Engineer: A leucine near the target's N terminus lies between the binder's helices and its pairing strand. The target is the self-incompatibility protein S1-like from Cornus florida, and the binder is a 94-residue minibinder.

Target: MNELLLVESIVIARVQVLMINDIPDLTPVTFHCQSQGRDLGVRNVPTNGPVEWYMDIYNTKNEAAYCDLRYRDLHGSLDIYETKRDYRTGRCRNNQCLWSVRKDGLYLYNKKADIYEFQFGWEVNQ

Starting binder: RRRRRRNDFLLDLIRRIPRIRKKFDEARKKLREELKEIVEANDDDVNIELINIAKDEDGKEYIKTAELEGDDVDEIVDEGIKVLDELEEEVLRQ

Co-folded model of the target and the binder:
């Protein structure tokens, strides 16, 4: 019987990231996201269309997803998910981070209040 | 100086078991805290994959996994701790 060097528990939670283009306009929104270091590609998303993926969140890491969004002459660049901010504080409750992309900015669903709350305003390209 | 073989083996075993149990006690405390934090941050069911690993000084790995699902802190924590208890039992049988 040998001595133990370590006992480790790796806890993995699966989180859904869903972003909906809620702008009532035929002009699409361009999404370019990277999740946990993986480039998800460029997506041109029409009104009411989704961008969706899943993240495996490890207790040993601070996981992140970053998106660059463009709509007409506007853009937004942000961490759409970060473990410390969104998972462990309950911002993305029930393993879901639900975003609504709107004409005035990006909203995140607050499950407790049952409303989408404004998070980020668009910036003008220049 | 070879007449100590049997006593040395028994003494070594007696000393190693409490050290192994101590490492698992530390892991149980940490896992309990983490599972409680995760479940309490969510209103509805969580789904968690748990991987418990023990590694000895020779590099041998002992692994037990489970999928934890539900919304009750005590049930999720107890289920996770049971997996560590099973891993400890396997390690101590070696």
């Amino acid at each position: 019987m040998n001595e133990l060097l370590l006992v480790e528990s790796i806890v993995i939670a699966r989180v859904q990231v869903l972003m909906i283009n809620d702008i009532p306009d035929l002009t699409p929104v361009t999404f370019h996201c990277q999740s946990q270091g993986r480039d998800l590609g460029v997506r041109n998303v029409p009104t009411n269309g989704p961008v969706e993926w899943y993240m495996d969140i490890y207790n040993t890491k601070n996981e992140a997803a970053y998106c660059d969004l463009r709509y007409r002459d506007l853009h937004g660049s942000l961490d759409i998910y970060e473990t410390k901010r969104d998972y462990r504080t309950g911002r993305c409750r029930n393993n879901q981070c639900l975003w609504s992309v709107r004409k005035d900015g990006l909203y995140l669903y607050n499950k407790k209040a049952d409303i989408y709350e404004f998070q980020f305003g668009w910036e003008v390209n220049q | 100086r070879r007449r100590r073989r049997r006593n040395d083996f028994l003494l070594d075993l007696i000393r190693r078991i409490p050290r192994i149990r101590k490492k698992f006690d530390e892991a149980r405390k940490k896992l309990r805290e983490e599972l409680k934090e995760i479940v309490e941050a969510n209103d509805d069911d969580v789904n968690i994959e748990l991987i418990n690993i023990a590694k000895d000084e020779d590099g041998k790995e002992y692994i037990k996994t489970a999928e934890l699902e539900g919304d009750d802190v005590d049930e999720i924590v107890d289920e996770g701790i049971k997996v560590l208890d099973e891993l400890e039992e396997e390690v101590l049988r070696q």

How do they meet?

Analyst: That leucine is target L4. The binder's first strand pairs with the target's N-terminal stretch, while its first helix runs alongside and reaches target Y87 to N95. All structures and outcomes here come from computation, with no experimental test behind them.

Engineer: The opening round makes the substitution V91N in the binder's second helix, where valine rests against target L4. What happens?

Analyst: It brings a large predicted loss, and the model no longer settles on a reliable complex. A polar amide probably suits the hydrophobic surroundings of L4 badly.

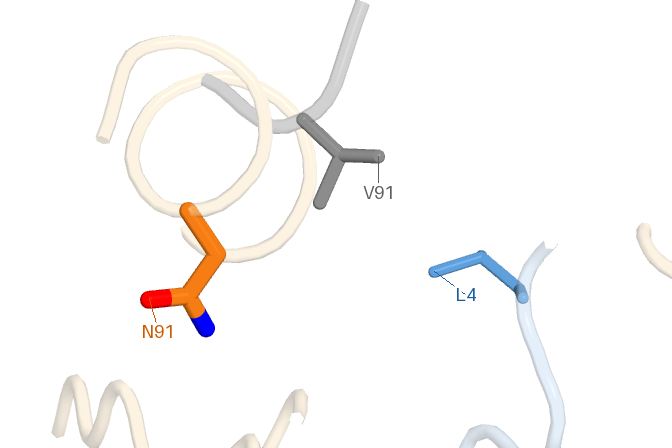
V91N laid onto the earlier pose near target L4, with the old side chain gray, the new one orange and the target blue. The close-ups each come from a single predicted structure, whose polar contacts are dashed; the discussion ignores those that don't recur across predictions.

Engineer: What about D44G? This loop aspartate touches and hydrogen-bonds to target N94 and forms a salt bridge with target K111.

Analyst: The variant is a better predicted binder and becomes the running best. Glycine makes no lasting contact, but binder A41 now meets target T89, and binder N42 and D45 bond to the backbone of target Y87 and N94, respectively. A more flexible loop may let these neighbours settle.

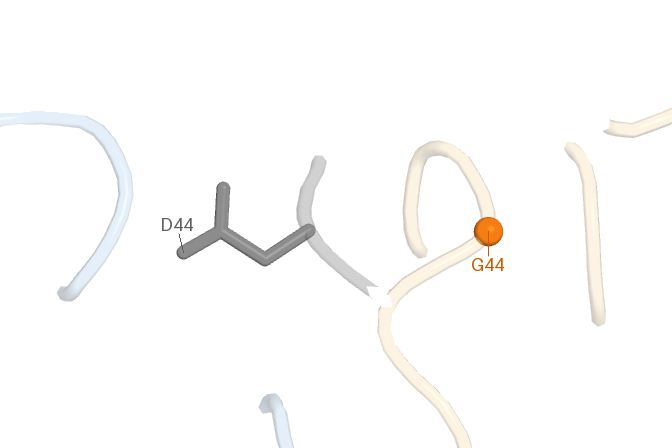
D44G, with the old binder laid onto the new pose and no target residue near enough to draw.

Engineer: With G44 in place, how does A27F do? The alanine, in the first helix, touches target V7.

Analyst: That is a predicted loss. The ring reaches target V7, E8 and S9, but binder L31 and L35 lose target S9 and V11. Its bulk may prop the helix away.

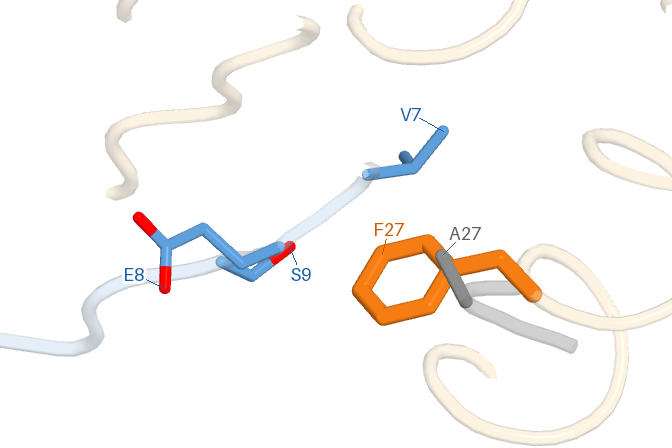
A27F beside target V7, E8 and S9.

Engineer: N47Y changes a strand residue whose backbone bonds to target N95. Does that matter?

Analyst: It gives a poorer predicted binder. The backbone pairs with target R14 instead, while binder A41 and N42 lose target T89 and Y87. The arrangement gained with G44 seems disturbed.

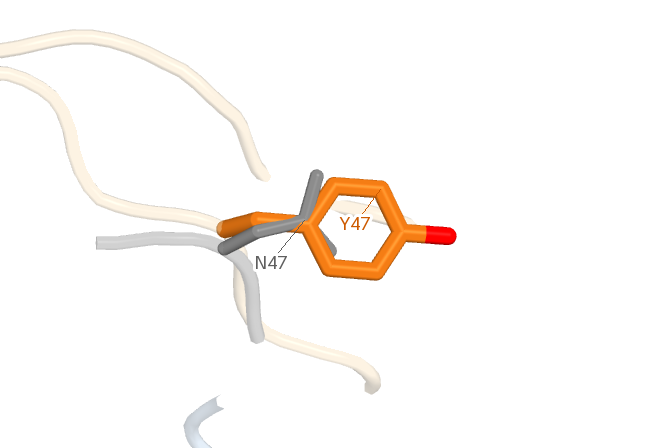
N47Y, with the old binder laid onto the new pose and no target residue within drawing range.

Engineer: And E49P, where the glutamate pairs backbone to backbone with target I12?

Analyst: The predicted loss is large. Proline keeps a backbone bond to I12 and packs against it, but the helix loses its contact with target T89 and its bond to Y87. Proline lacks an amide hydrogen and restricts the backbone, so it probably strains the strand.

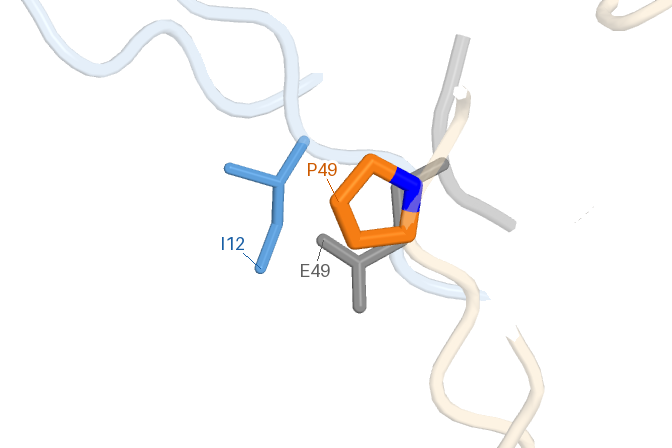
E49P next to target I12.

Engineer: Binder L13 leans on target M1. What does L13K do?

Analyst: Predicted binding is essentially unchanged. Lysine still touches M1, perhaps using its hydrocarbon stem as leucine would.

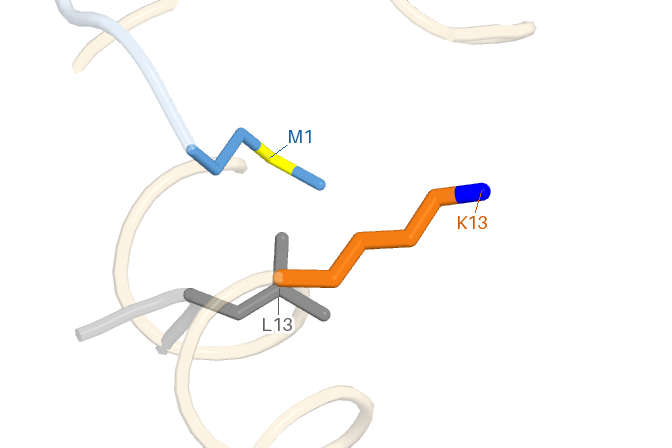
L13K beside target M1.

Engineer: Suppose that same leucine against M1 undergoes L13M?

Analyst: Again the prediction holds level, although methionine keeps no consistent target contact. This contact appears dispensable, and L13 stays.

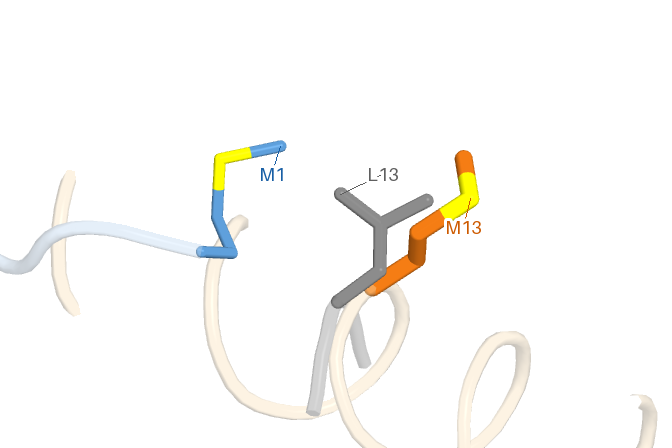
L13M near target M1.

Engineer: At the end of the first helix, binder N42 bonds to the backbone of target Y87. How does N42K fare?

Analyst: It is a poorer predicted binder. Lysine lies against Y87 and bonds to the backbone of target C92, but binder D43 loses its salt bridge to target R93. A positive charge may be unwelcome near that arginine.

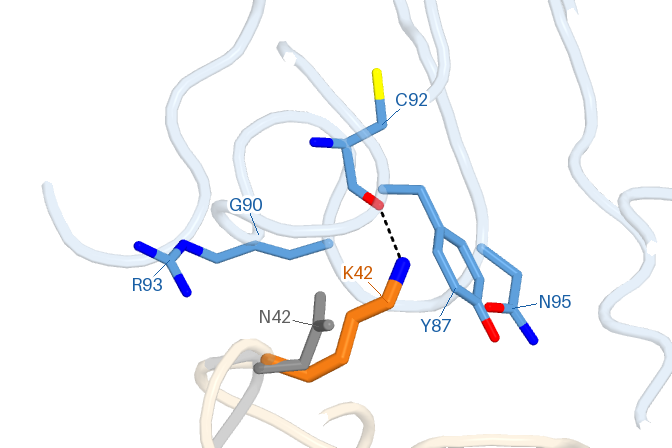
N42K among target Y87, G90, C92, R93 and N95.

Engineer: What of R16K? The arginine bonds to the backbone of target M1 and touches target N2 and E3.

Analyst: There is no appreciable predicted change. Lysine retains the M1 bond and the E3 contact, so either long, basic side chain seems adequate.

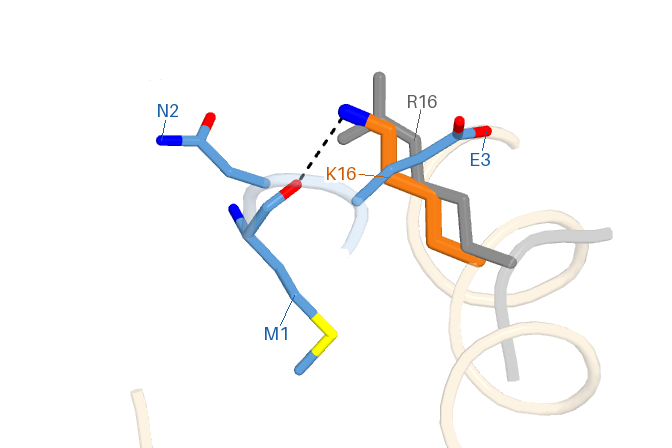
R16K with target M1, N2 and E3.

Engineer: I38K replaces a helix isoleucine packed against target Y87. What follows?

Analyst: A predicted loss follows. Lysine touches target V11, N59 and Y87, but binder A41 loses target T89. Placing a charge between valine and tyrosine, near target R88, probably costs more than the added reach provides.

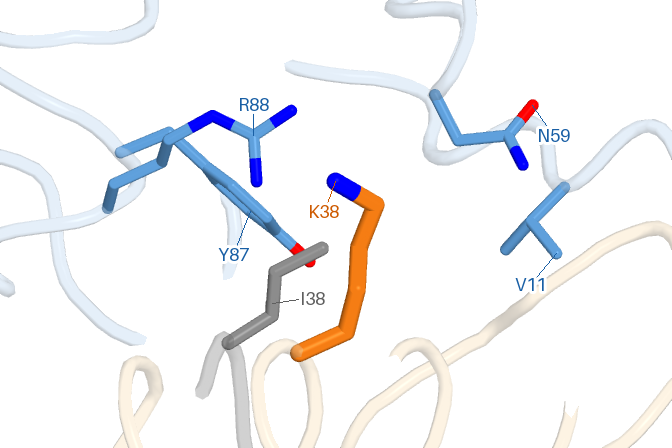
I38K among target V11, N59, Y87 and R88.

Engineer: Back at binder N42, with its bond to the Y87 backbone, what does N42Q give?

Analyst: It gives a predicted gain and is the new running best. Glutamine packs against target Y87 and bonds to the backbone of Y87, C92 and N94, while binder E34 gains a salt bridge to target R88. The extra methylene likely brings a neutral amide within reach of more backbone groups.

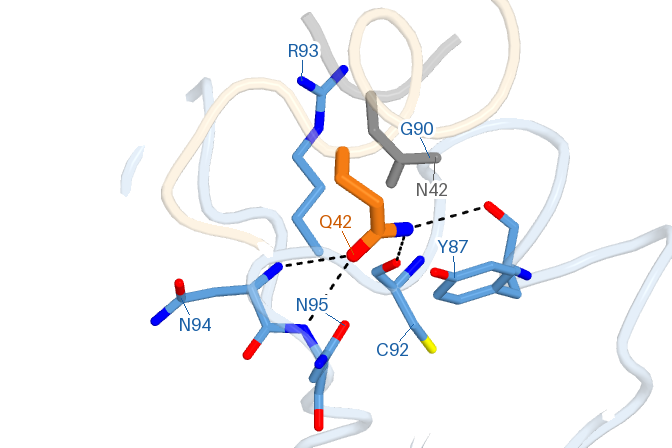
N42Q among target Y87, C92, R93, N94 and N95.

Engineer: Now carrying G44 and Q42, consider E57K. This loop glutamate touches target N2, E3 and L5 and pairs with the E3 backbone.

Analyst: Reversing the charge leaves predicted binding about where it was. The backbone bond and the contacts with E3 and L5 survive, suggesting that charge matters little here.

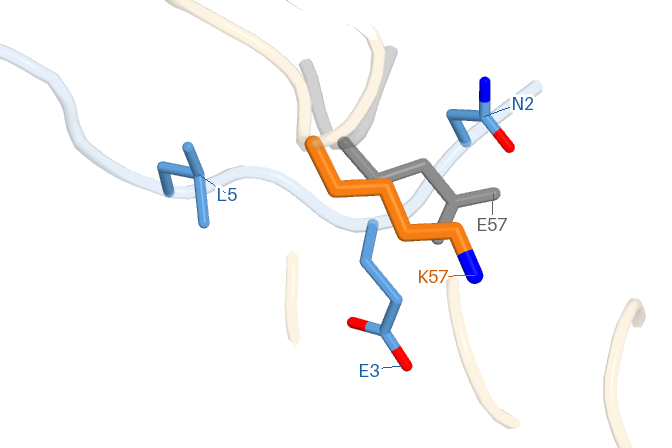
E57K beside target N2, E3 and L5.

Engineer: Q42F puts a ring where glutamine bonds to the backbone of target Y87, C92 and N94. What is the result?

Analyst: The variant is a far poorer predicted binder. Phenylalanine lies against target A13, V15 and N95 instead, with only a main-chain bond to N94. Together with the lysine result, this suggests the site prefers an uncharged side chain that can hydrogen-bond.

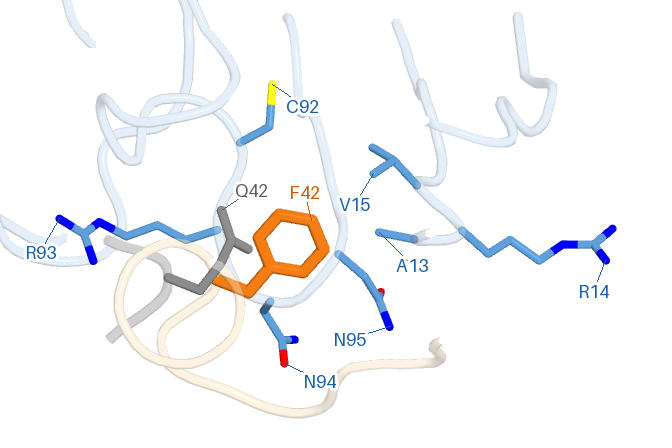
Q42F near target A13, V15, N94 and N95.

Engineer: Returning to binder A27, against target V7, how about A27I?

Analyst: It yields neither a predicted gain nor a loss. Isoleucine still touches V7, so there seems to be room for moderate bulk, though not for phenylalanine.

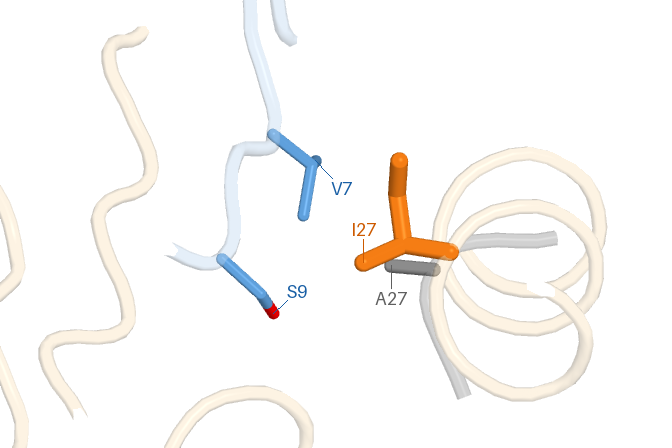
A27I beside target V7 and S9.

Engineer: Binder E34 touches target N59 and has that salt bridge to R88. What does E34R do?

Analyst: It makes a poorer predicted binder. The N59 contact remains, but the salt bridge disappears, and the new arginine probably repels target R88.

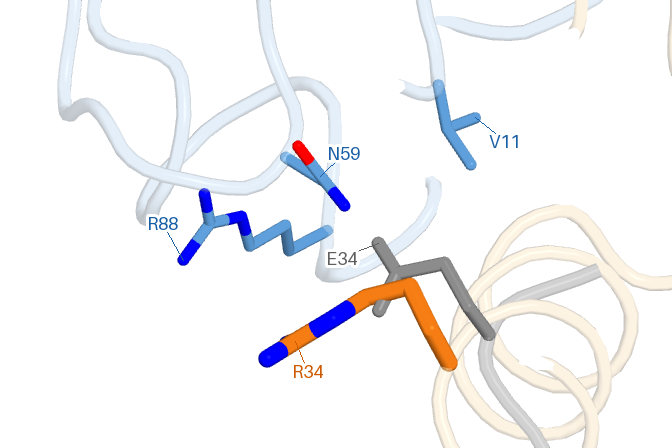
E34R near target V11, N59 and R88.

Engineer: And E57A, trimming the glutamate that lies along target N2, E3 and L5?

Analyst: Predicted binding hardly moves. Alanine keeps the E3 backbone bond and touches L5. As with lysine, the main chain appears to do the useful work.

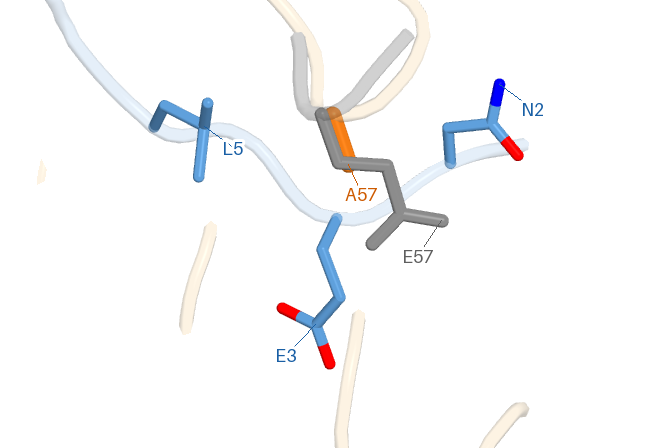
E57A beside target N2, E3 and L5.

Engineer: Binder L50, on the pairing strand, only grazes target S9, I10 and V11. What about L50Q?

Analyst: The prediction is much the same, so the running best stands. Glutamine just brushes S9 and I10, and such marginal contact probably contributes little.

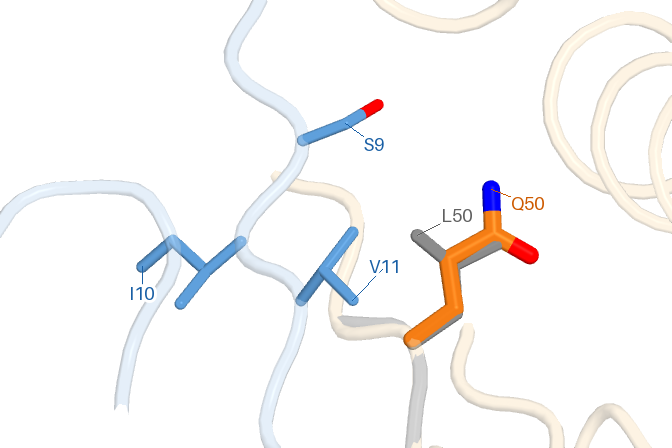
L50Q near target S9, I10 and V11.

Engineer: Which design comes out best overall?

Analyst: The one carrying D44G and N42Q. It is a far better predicted binder than the start, with a confidently modelled interface.

Final binder: RRRRRRNDFLLDLIRRIPRIRKKFDEARKKLREELKEIVEAQDGDVNIELINIAKDEDGKEYIKTAELEGDDVDEIVDEGIKVLDELEEEVLRQ

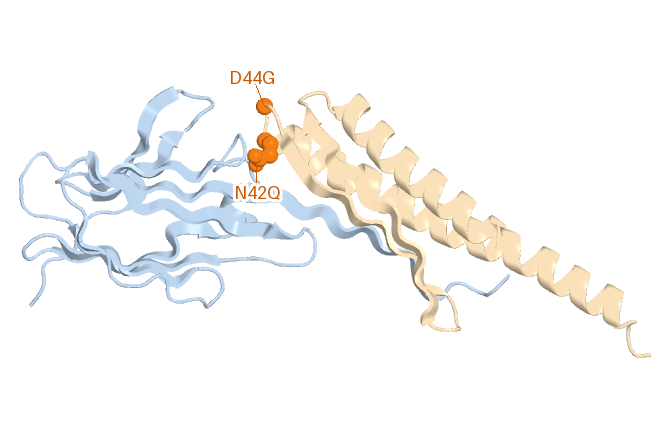
The final complex, with the target pale blue, the binder pale orange and the changed side chains as orange spheres.

Engineer: So what does this target want from a binder?

Analyst: The predictions favor a regular strand, with binder E49, I51, I53, K55 and E57 pairing along the target backbone from I12 back to E3. They also favor hydrophobic cover for target L4. Binder V91 appears important there, while I20 and F24 contribute contacts that no round probes.

Along the first helix, they favor a small or medium aliphatic residue at binder position 27, an acid at 34 facing target R88, and a hydrophobic residue at 38 against target Y87. Glutamine is preferred at 42 for bonding to the target backbone, with glycine in the loop at 44. Binder positions 13, 16, 50 and 57 tolerate the substitutions tried.

They disfavor asparagine at 91, proline at 49, aromatic rings at 27, 42 and 47, and positive charge at 34, 38 and 42. Touching more target residues does not by itself bring a predicted gain.